# Exploring a nanobody interface with a DUF1284 protein

The target is a DUF1284 domain-containing protein from Lachnospiraceae.

Target sequence: MNLILRPHHLLCTQSYEGRGYSPQFVENMDKITDILRKPTPTRICLKRDTDSLCEKCPNKLGENQCRGQDHVKKIDEKVLQYFHLEEKEYEYQSLIGKIREEMKEEILEDICGECSWYQNDGCIIRECVGIEG

Starting nanobody, numbered sequentially rather than by an antibody scheme: QVQLVESGGGLVQAGGSLRLSCAASGSIISKNRMGWYRQAPGKQRELVAAIGRRGGLRYADSVKGRFTISRDNAKNTVYLQMNSLKPGDTAVYYCNLKEFLEYGPTSYWGQGTQVTVSS

This is the structural model for those sequences.
Amino acid sequence: MNLILRPHHLLCTQSYEGRGYSPQFVENMDKITDILRKPTPTRICLKRDTDSLCEKCPNKLGENQCRGQDHVKKIDEKVLQYFHLEEKEYEYQSLIGKIREEMKEEILEDICGECSWYQNDGCIIRECVGIEG
Amino acid sequence: QVQLVESGGGLVQAGGSLRLSCAASGSIISKNRMGWYRQAPGKQRELVAAIGRRGGLRYADSVKGRFTISRDNAKNTVYLQMNSLKPGDTAVYYCNLKEFLEYGPTSYWGQGTQVTVSS
């Protein structure tokens, strides 16, 4: 199964813990993370666009449209640049491994620093990427 | 099989204190992130306090200065000391053990213990 992920959702699929915007969003995230969080290689397609997570997100306003679109596009671009990624197919597990090895605190703060989930809701992304224990 | 058993909940008057305990088996708490979460009726479960693999501490803003998470690695047990309790702290409190695997985190949860703070 090929999933479409926008770049910053590489981090969200690691930090997700069963909380979200709506019951439909949570159900979708449960399904997607159940697929991705396996040792079995899973192919994904990186695309700077609304993606498989966005399908049930209440912030999706339409085809390739999201509430806060300018901000979301900026953080997607940062992920591509920091980790030298392109919009193509990858193995999810390999990408997560690369991110964990290359992530630095300043990079994570640049990408996630303005996210309310990161600031206020016990987000575990720092632990997921090895910056905080 | 990982198991988490919470204890120490109950009814307490506002201003009072309780100490929650979570005994873990089937996994070593010092190698994992341990946390306390709570859920009040009609709300989503929220983080209260966590202690990381390297000892880093995190608290929800609403409990800072009143609650303290700690662990006893020899007893494989994590604690939540709750002081200056308020009616708003009323909730079911859950112990959480989180393993950070290569492909993502996985969590184990206790069954929960009720804390009720009367005014």
């Amino acid at each position: 199964m090929n999933l479409i992920l926008r770049p910053h959702h590489l981090l969200c699929t690691q930090s997700y813990e069963g909380r979200g915007y709506s019951p439909q969003f949570v159900e979708n995230m449960d399904k997607i993370t159940d697929i991705l969080r396996k040792p079995t290689p899973t192919r994904i397609c990186l695309k700077r666009d609304t993606d498989s997570l966005c399908e049930k997100c209440p912030n999706k306003l339409g085809e390739n449209q999201c509430r806060g679109q300018d901000h979301v596009k900026k953080i997607d671009e940062k992920v591509l640049q920091y980790f030298h990624l392109e919009e193509k197919e990858y193995e999810y597990q390999s990408l997560i491994g690369k991110i964990r090895e290359e992530m630095k605190e300043e990079i994570l703060e640049d990408i996630c620093g303005e996210c309310s989930w990161y600031q206020n809701d016990g987000c575990i992304i720092r632990e997921c990427v090895g910056i905080e224990g | 099989q990982v198991q988490l058993v919470e204890s120490g909940g109950g009814l307490v008057q506002a201003g009072g204190s309780l100490r929650l305990s979570c005994a873990a088996s089937g996994s070593i708490i010092s190698k994992n992130r341990m946390g306390w979460y709570r859920q009040a009726p009609g709300k989503q479960r929220e983080l209260v306090a966590a202690i990381g693999r390297r000892g880093g501490l995190r608290y929800a803003d609403s409990v800072k200065g009143r609650f303290t998470i700690s662990r006893d690695n020899a007893k494989n047990t994590v604690y939540l000391q709750m002081n200056s309790l308020k009616p708003g702290d009323t909730a079911v409190y859950y112990c959480n053990l989180k393993e950070f695997l290569e492909y993502g985190p996985t969590s184990y949860w206790g069954q929960g213990t009720q804390v009720t703070v009367s005014s």

All structures here, and all verdicts on whether a change helps, harms or preserves binding, are computed rather than measured.

## Variant 1: p.Arg33Tyr + p.Gly104Ser

What happens when the binder's Arg33 in CDR1 becomes tyrosine and its Gly104 in CDR3 becomes serine?

Result: The variant ranks worse than the starting design, which remains the incumbent. Arg33 forms a salt bridge with target Glu127, while Gly104 only grazes target Gln14 and Arg37. Neutral tyrosine cannot keep that bridge, a plausible cost, but the variant's placement is uncertain and either replacement could be responsible.

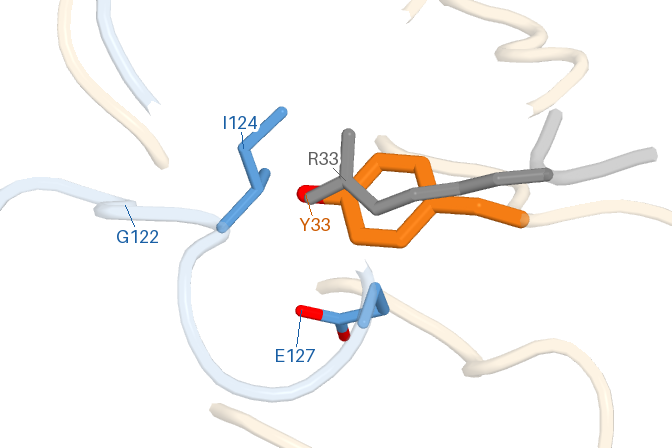
The p.Arg33Tyr site, with the old side chain in gray, the new one in orange, and target Gly122, Ile124 and Glu127 in blue. Here and below, any dashes link polar atoms that lie close in one sampled model; the description keeps to bonds found in a majority of the models.

## Variant 2: p.Arg53Tyr

How does tyrosine fare in place of the binder's Arg53 in CDR2?

Result: Predicted affinity falls. Arg53 lightly brushes target Glu127, Glu132 and Gly133. Its positive charge may be useful near those two glutamates, though the tyrosine variant yields no reliable complex to confirm this.

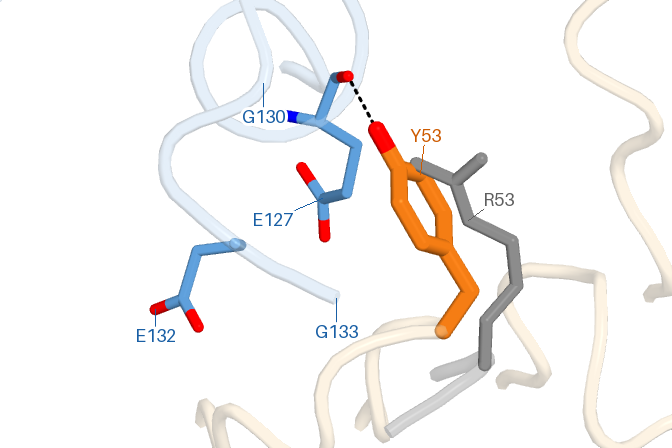
The p.Arg53Tyr replacement with target Glu127, Gly130, Glu132 and Gly133.

## Variant 3: p.Tyr103Glu

What follows from exchanging the binder's aromatic Tyr103 in CDR3 for glutamate?

Result: The exchange is computed to be unfavorable. Tyr103 lies against target Arg37, Lys38 and Pro39, and its backbone hydrogen-bonds to target Gln14. Glutamate could complement the basic residues, but their long side chains and the proline also offer a nonpolar surface that may suit a ring better. Where the glutamate settles is unresolved.

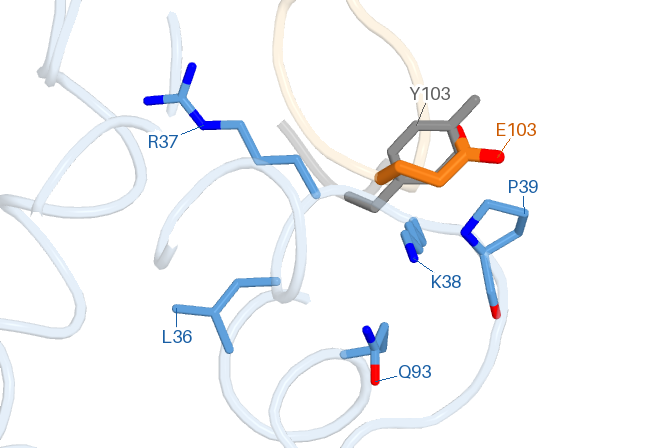
The p.Tyr103Glu variant laid onto the earlier design's pose, with target Arg37, Lys38, Pro39 and Gln93.

## Variant 4: p.Arg33His + p.Arg58Gln

What if two binder arginines change together, to histidine in CDR1 and glutamine in CDR2?

Result: By the model, this variant is less likely to bind. Arg33 pairs with target Glu127, and Arg58 hydrogen-bonds to the backbone of target Cys123. Shorter, largely neutral side chains may not sustain these links, but the new contacts are uncertain and the two effects cannot be separated.

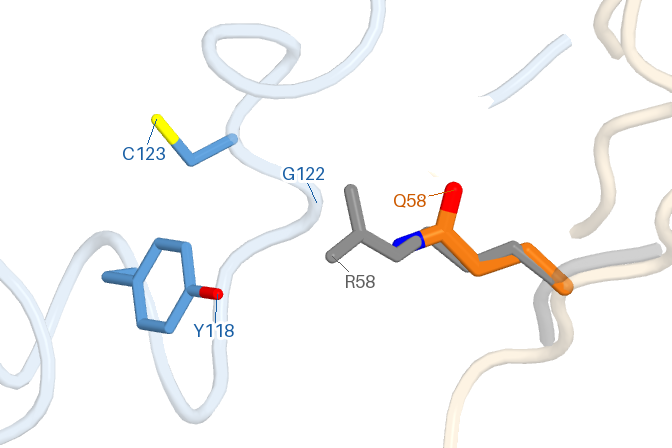
The p.Arg58Gln site with target Tyr118, Gly122 and Cys123.

## Variant 5: p.Lys98Arg + p.Gly104Leu

How does the binder respond to arginine at 98 and leucine at 104, both in CDR3?

Result: It ranks worse. Lys98 makes a salt bridge with target Glu17 and rests against target Ile124, while Gly104 hardly meets the target. Arginine keeps the charge, so added bulk at either site or the loss of glycine's flexibility could be the cause. No dependable structure distinguishes these explanations.

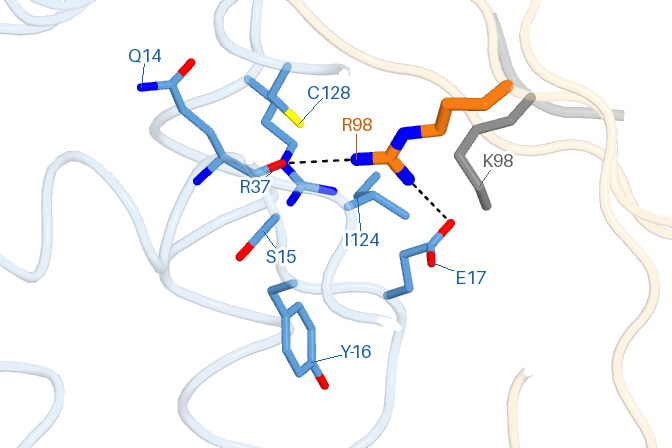
The p.Lys98Arg site with target residues including Gln14, Glu17 and Ile124.

## Variant 6: p.Arg54Glu

What does reversing the charge at binder position 54 in CDR2 do?

Result: Predicted affinity rises, and this variant becomes the incumbent. Glu54 touches target Gly133 just as Arg54 does, so the contact differences lie elsewhere. Binder Arg53 now also rests on Gly133, and binder Arg58 gains a hydrogen bond to the backbone of target Asp121, although binder Asp61 comes close to that same negative residue. Less repulsion among the CDR2 arginines may let the loop settle differently.

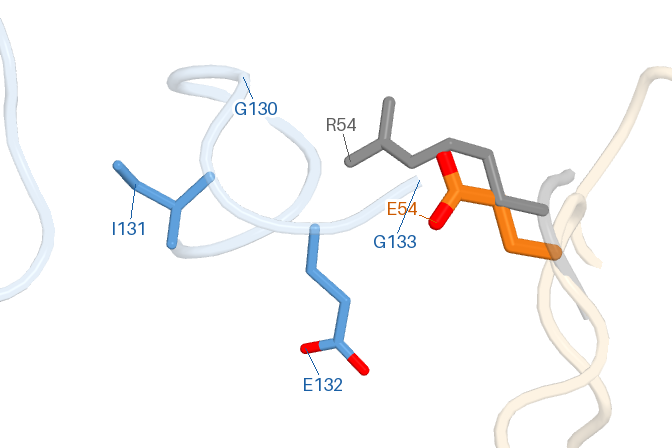
The p.Arg54Glu replacement with target Gly130, Ile131, Glu132 and Gly133.

## Variant 7: p.Tyr59His + p.Phe100Leu

With Glu54 carried forward, what comes of histidine at binder position 59 in CDR2 and leucine at 100 in CDR3?

Result: The pair ranks far worse than the incumbent. Tyr59 only skims target Asp121, whereas Phe100 nestles against target Ile124, Glu127 and Cys128. That makes position 100 the likelier cause, but this double variant, which cannot be placed reliably, does not settle the matter.

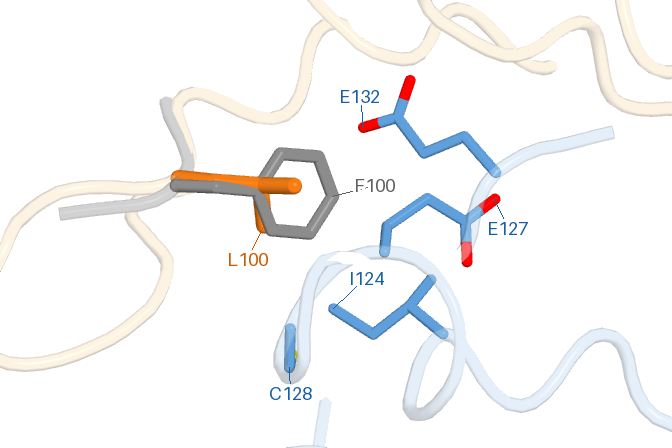
The p.Phe100Leu site with target Ile124, Glu127, Cys128 and Glu132.

## Variant 8: p.Phe100Glu + p.Pro105Phe

What if the binder's CDR3 takes glutamate at 100 and phenylalanine at 105?

Result: Predicted affinity falls sharply. Phe100 and Pro105 both cover target Ile124 and Cys128, and Pro105 also meets target Arg37. A charge beside this nonpolar patch could be costly, as could trading a rigid proline for a bulky residue. The resulting arrangement is too uncertain to interpret.

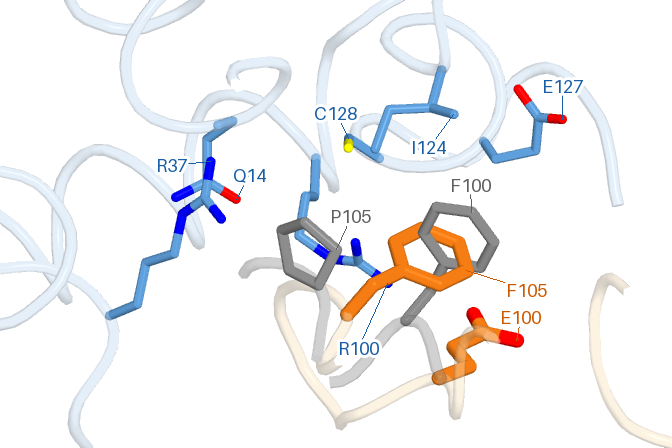
The p.Phe100Glu + p.Pro105Phe variant laid onto the earlier design's pose, with target residues including Arg37, Ile124, Glu127 and Cys128.

## Variant 9: p.Phe100Leu

How does leucine at binder position 100 fare by itself?

Result: It is computed to be strongly unfavorable, enough to account for the outcome of variant 7. Leucine is hydrophobic, but smaller than phenylalanine and branched. Although its contacts are unresolved, this suggests that the surface formed by target Ile124, Glu127 and Cys128 selects for shape as well as nonpolar character.

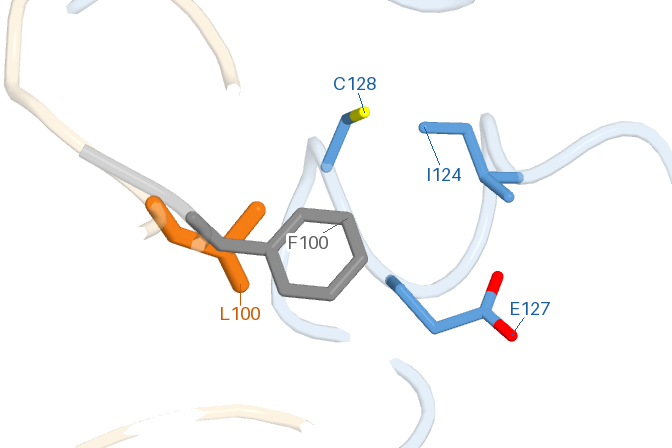
The p.Phe100Leu replacement with target Ile124, Glu127 and Cys128.

## Variant 10: p.Tyr59His

And what does histidine at binder position 59 do by itself?

Result: Predicted affinity is essentially unchanged, and the incumbent keeps Tyr59. The tyrosine has only a glancing contact with target Asp121, and histidine makes no lasting contact. The position appears peripheral to the interface.

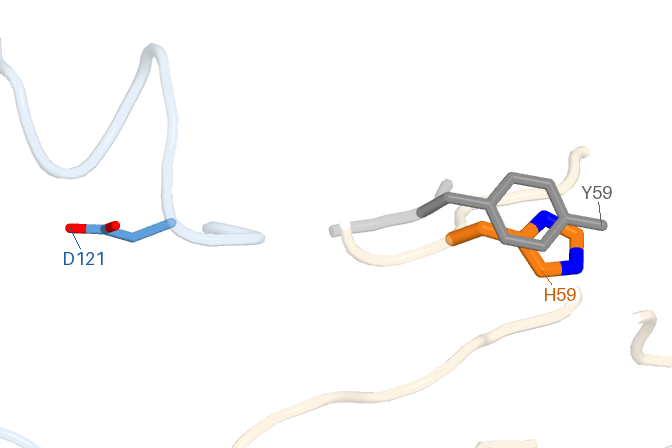
The p.Tyr59His replacement with target Asp121.

## Variant 11: p.Tyr103Asn

What is the effect of a small, neutral amide in place of the binder's Tyr103?

Result: The model rates this variant far less likely to bind. In the incumbent, Tyr103 spreads across target Arg37, Lys38, Pro39 and Gln93. Neither asparagine nor the earlier glutamate gives a well-defined complex, and both lack the broad ring, so lost packing is a reasonable shared explanation.

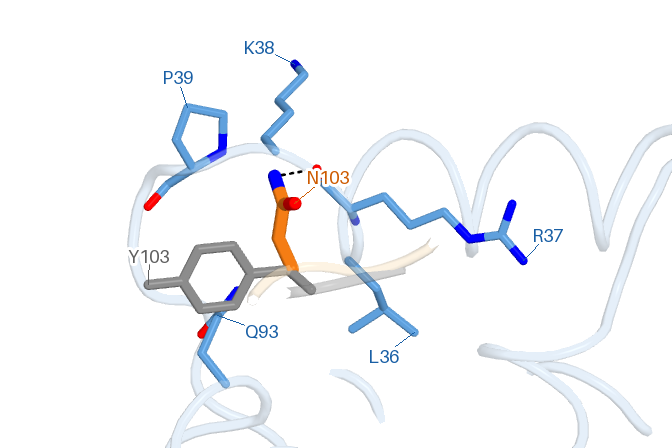
The p.Tyr103Asn replacement with target Leu36, Arg37, Lys38, Pro39 and Gln93.

## Variant 12: p.Arg33Asp + p.Arg58Lys

What happens with aspartate at binder position 33 and lysine at 58?

Result: The variant ranks far worse. In the incumbent, Arg33 touches target Ile124 and pairs with Glu127. Binder Arg58, though near target Arg126, forms salt bridges with target Glu127 and Glu132 and hydrogen bonds to the backbones of Asp121 and Cys123. Aspartate may repel Glu127, and lysine offers fewer hydrogen bonds than arginine. Neither effect is isolated, and the binding geometry is unclear.

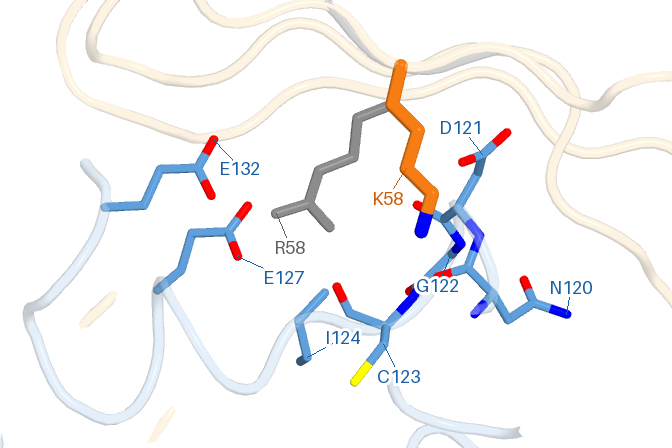
The p.Arg58Lys site, with the variant laid onto the earlier design's pose, among target residues including Asp121, Cys123, Glu127 and Glu132.

## Variant 13: p.Phe100Lys

How does a flexible, positive lysine compare with the binder's Phe100?

Result: Modelled affinity drops steeply. Lysine could in principle pair with target Glu127, but no trustworthy arrangement emerges. Any such attraction seems insufficient to replace the ring's packing against target Ile124 and Cys128.

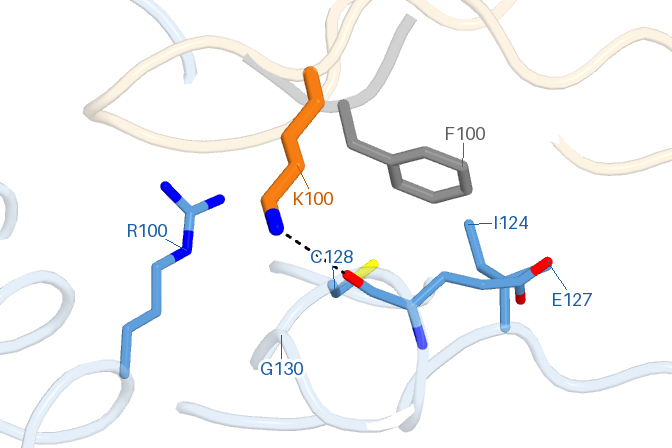
The binder's p.Phe100Lys replacement with target Arg100, Ile124, Glu127 and Cys128.

## Variant 14: p.Phe100Trp

What about a larger aromatic residue, tryptophan, at binder position 100?

Result: The replacement is computed to be highly unfavorable. Aromatic character alone is evidently not enough. The space beside target Ile124, Glu127 and Cys128 may be too tight for a double ring, though the prediction is too uncertain to show a clash.

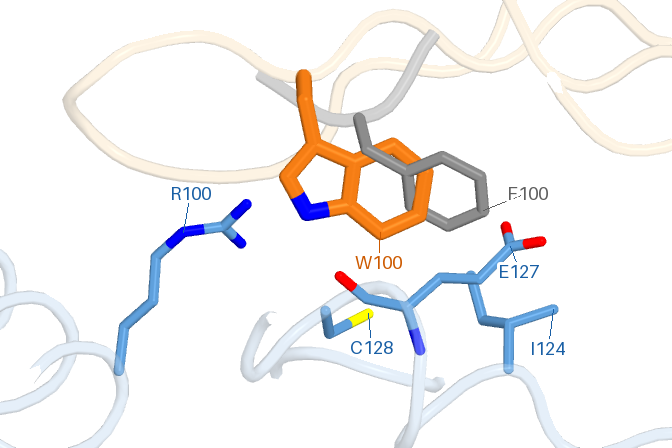
The binder's p.Phe100Trp replacement with target Arg100, Ile124, Glu127 and Cys128.

## Variant 15: p.Phe100Arg

How does arginine, with its flat, charged tip, do at binder position 100?

Result: Binding becomes much less likely, by the model. The arginine's contacts cannot be assigned. Together with the other replacements here, this points to a close fit of the phenyl ring against target Ile124, Glu127 and Cys128.

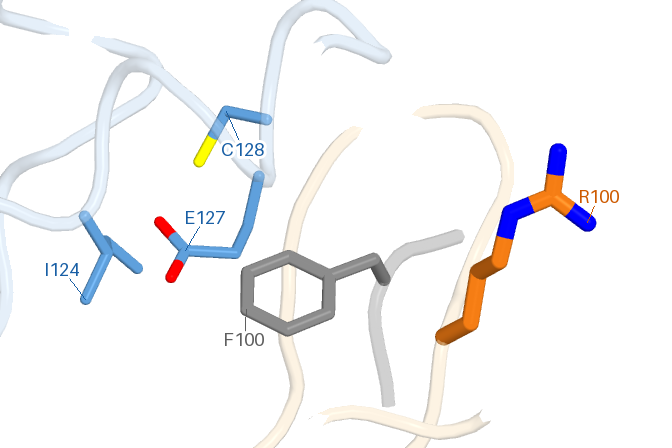
The binder's p.Phe100Arg replacement with target Ile124, Glu127 and Cys128.

## Variant 16: p.Lys98Asn

What follows when the binder's Lys98 in CDR3 becomes a shorter, neutral asparagine?

Result: The variant ranks better and becomes the incumbent, carrying Glu54 and Asn98. Asn98 keeps the contact with target Ile124 but gives up the salt bridge to Glu17. Elsewhere, binder Arg33 and Gln44 gain hydrogen bonds to the backbones of target Gly122 and Tyr21, respectively, and framework Tyr37 meets target Arg19.

Binder Arg58 loses its links to target Asp121 and Glu127, while binder Asp61 no longer sits close to Asp121. The shorter side chain may allow a shift in the whole interface that outweighs the lost bonds.

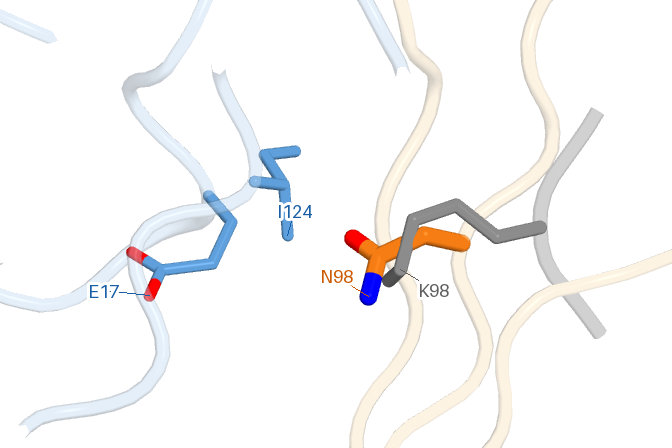
The p.Lys98Asn replacement with target Glu17 and Ile124.

## Variant 17: p.Arg53Tyr

How does tyrosine at binder position 53 fare alongside Glu54 and Asn98?

Result: Predicted affinity falls a long way. Arg53 rests on target Gly133 and shares a backbone-to-backbone hydrogen bond with it. Tyr53 instead lies against target Glu127 and Glu132, and binder Tyr103 loses its backbone hydrogen bond to target Gln93. The disturbance thus seems to spread from CDR2 to CDR3.

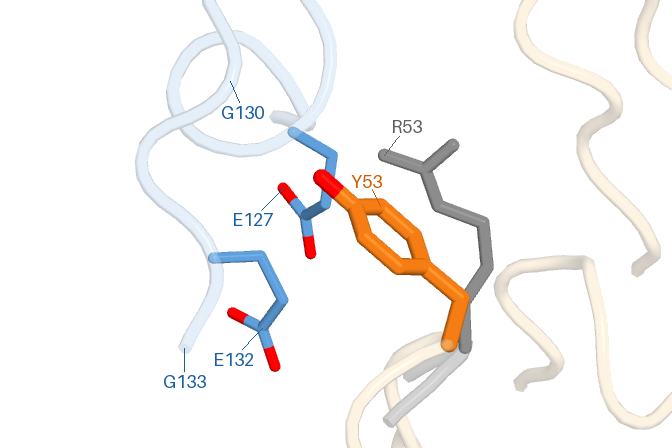
The p.Arg53Tyr replacement with target Glu127, Gly130, Glu132 and Gly133.

## Variant 18: p.Arg53Tyr + p.Glu99Leu

What if that tyrosine comes with leucine in place of the binder's Glu99 in CDR3?

Result: The combination is computed to be favorable and replaces the incumbent. Tyr53 lies against target Gly133, without Arg53's backbone hydrogen bond, and binder Arg58 regains its salt bridge to target Glu127. Comparison with variant 17 shows that Leu99 makes the difference when Tyr53 is present. Neither Glu99 nor Leu99 steadily touches the target, so direct contacts do not explain this, and an effect on CDR3 shape is only a possibility.

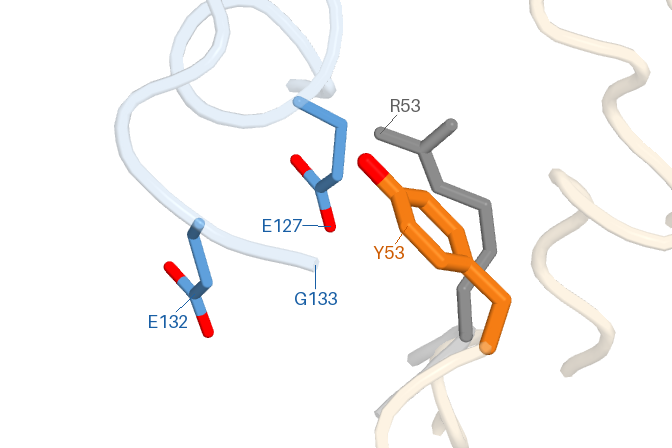
The p.Arg53Tyr site with target Glu127, Glu132 and Gly133.

## Final design: p.Arg53Tyr + p.Arg54Glu + p.Lys98Asn + p.Glu99Leu

Variant 18 is the best overall and ranks far better than the starting design. Its interface is predicted with moderate confidence.

Final sequence: QVQLVESGGGLVQAGGSLRLSCAASGSIISKNRMGWYRQAPGKQRELVAAIGYEGGLRYADSVKGRFTISRDNAKNTVYLQMNSLKPGDTAVYYCNLNLFLEYGPTSYWGQGTQVTVSS

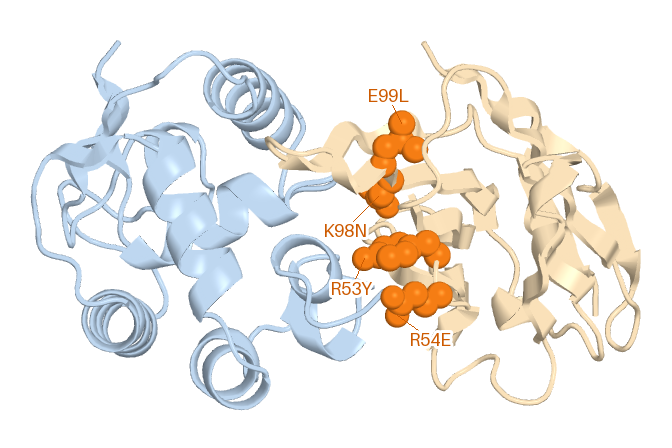
The whole final complex, with the target in pale blue, the binder in pale orange, and side chains that differ from the start as orange spheres.

## What this target wants from a binder

The predictions favor a CDR3 with Phe100 and Pro105 covering target Ile124 and Cys128, and Tyr103 lying across target Arg37, Lys38 and Pro39. They also favor arginines at binder positions 33 and 58, which between them reach target Glu127, Glu132 and the backbone at Gly122 and Cys123. These arginines and Pro105 are replaced only in double variants, so their individual importance is inferred. Framework Tyr37, Arg45, Leu47 and Trp109 extend the interface over target Glu17, Arg19, Asp121 and Gly122.

Around this core, the model prefers glutamate to arginine at binder position 54 and compact, neutral asparagine to lysine at 98. Tyr53 is favored only together with Leu99, which is untested alone.

The predictions argue against making binder position 100 smaller, larger or charged, and against trading the ring at 103 for a short polar side chain. They also caution against choosing residues by charge pairing alone, since shape and indirect effects appear able to outweigh a salt bridge on this surface.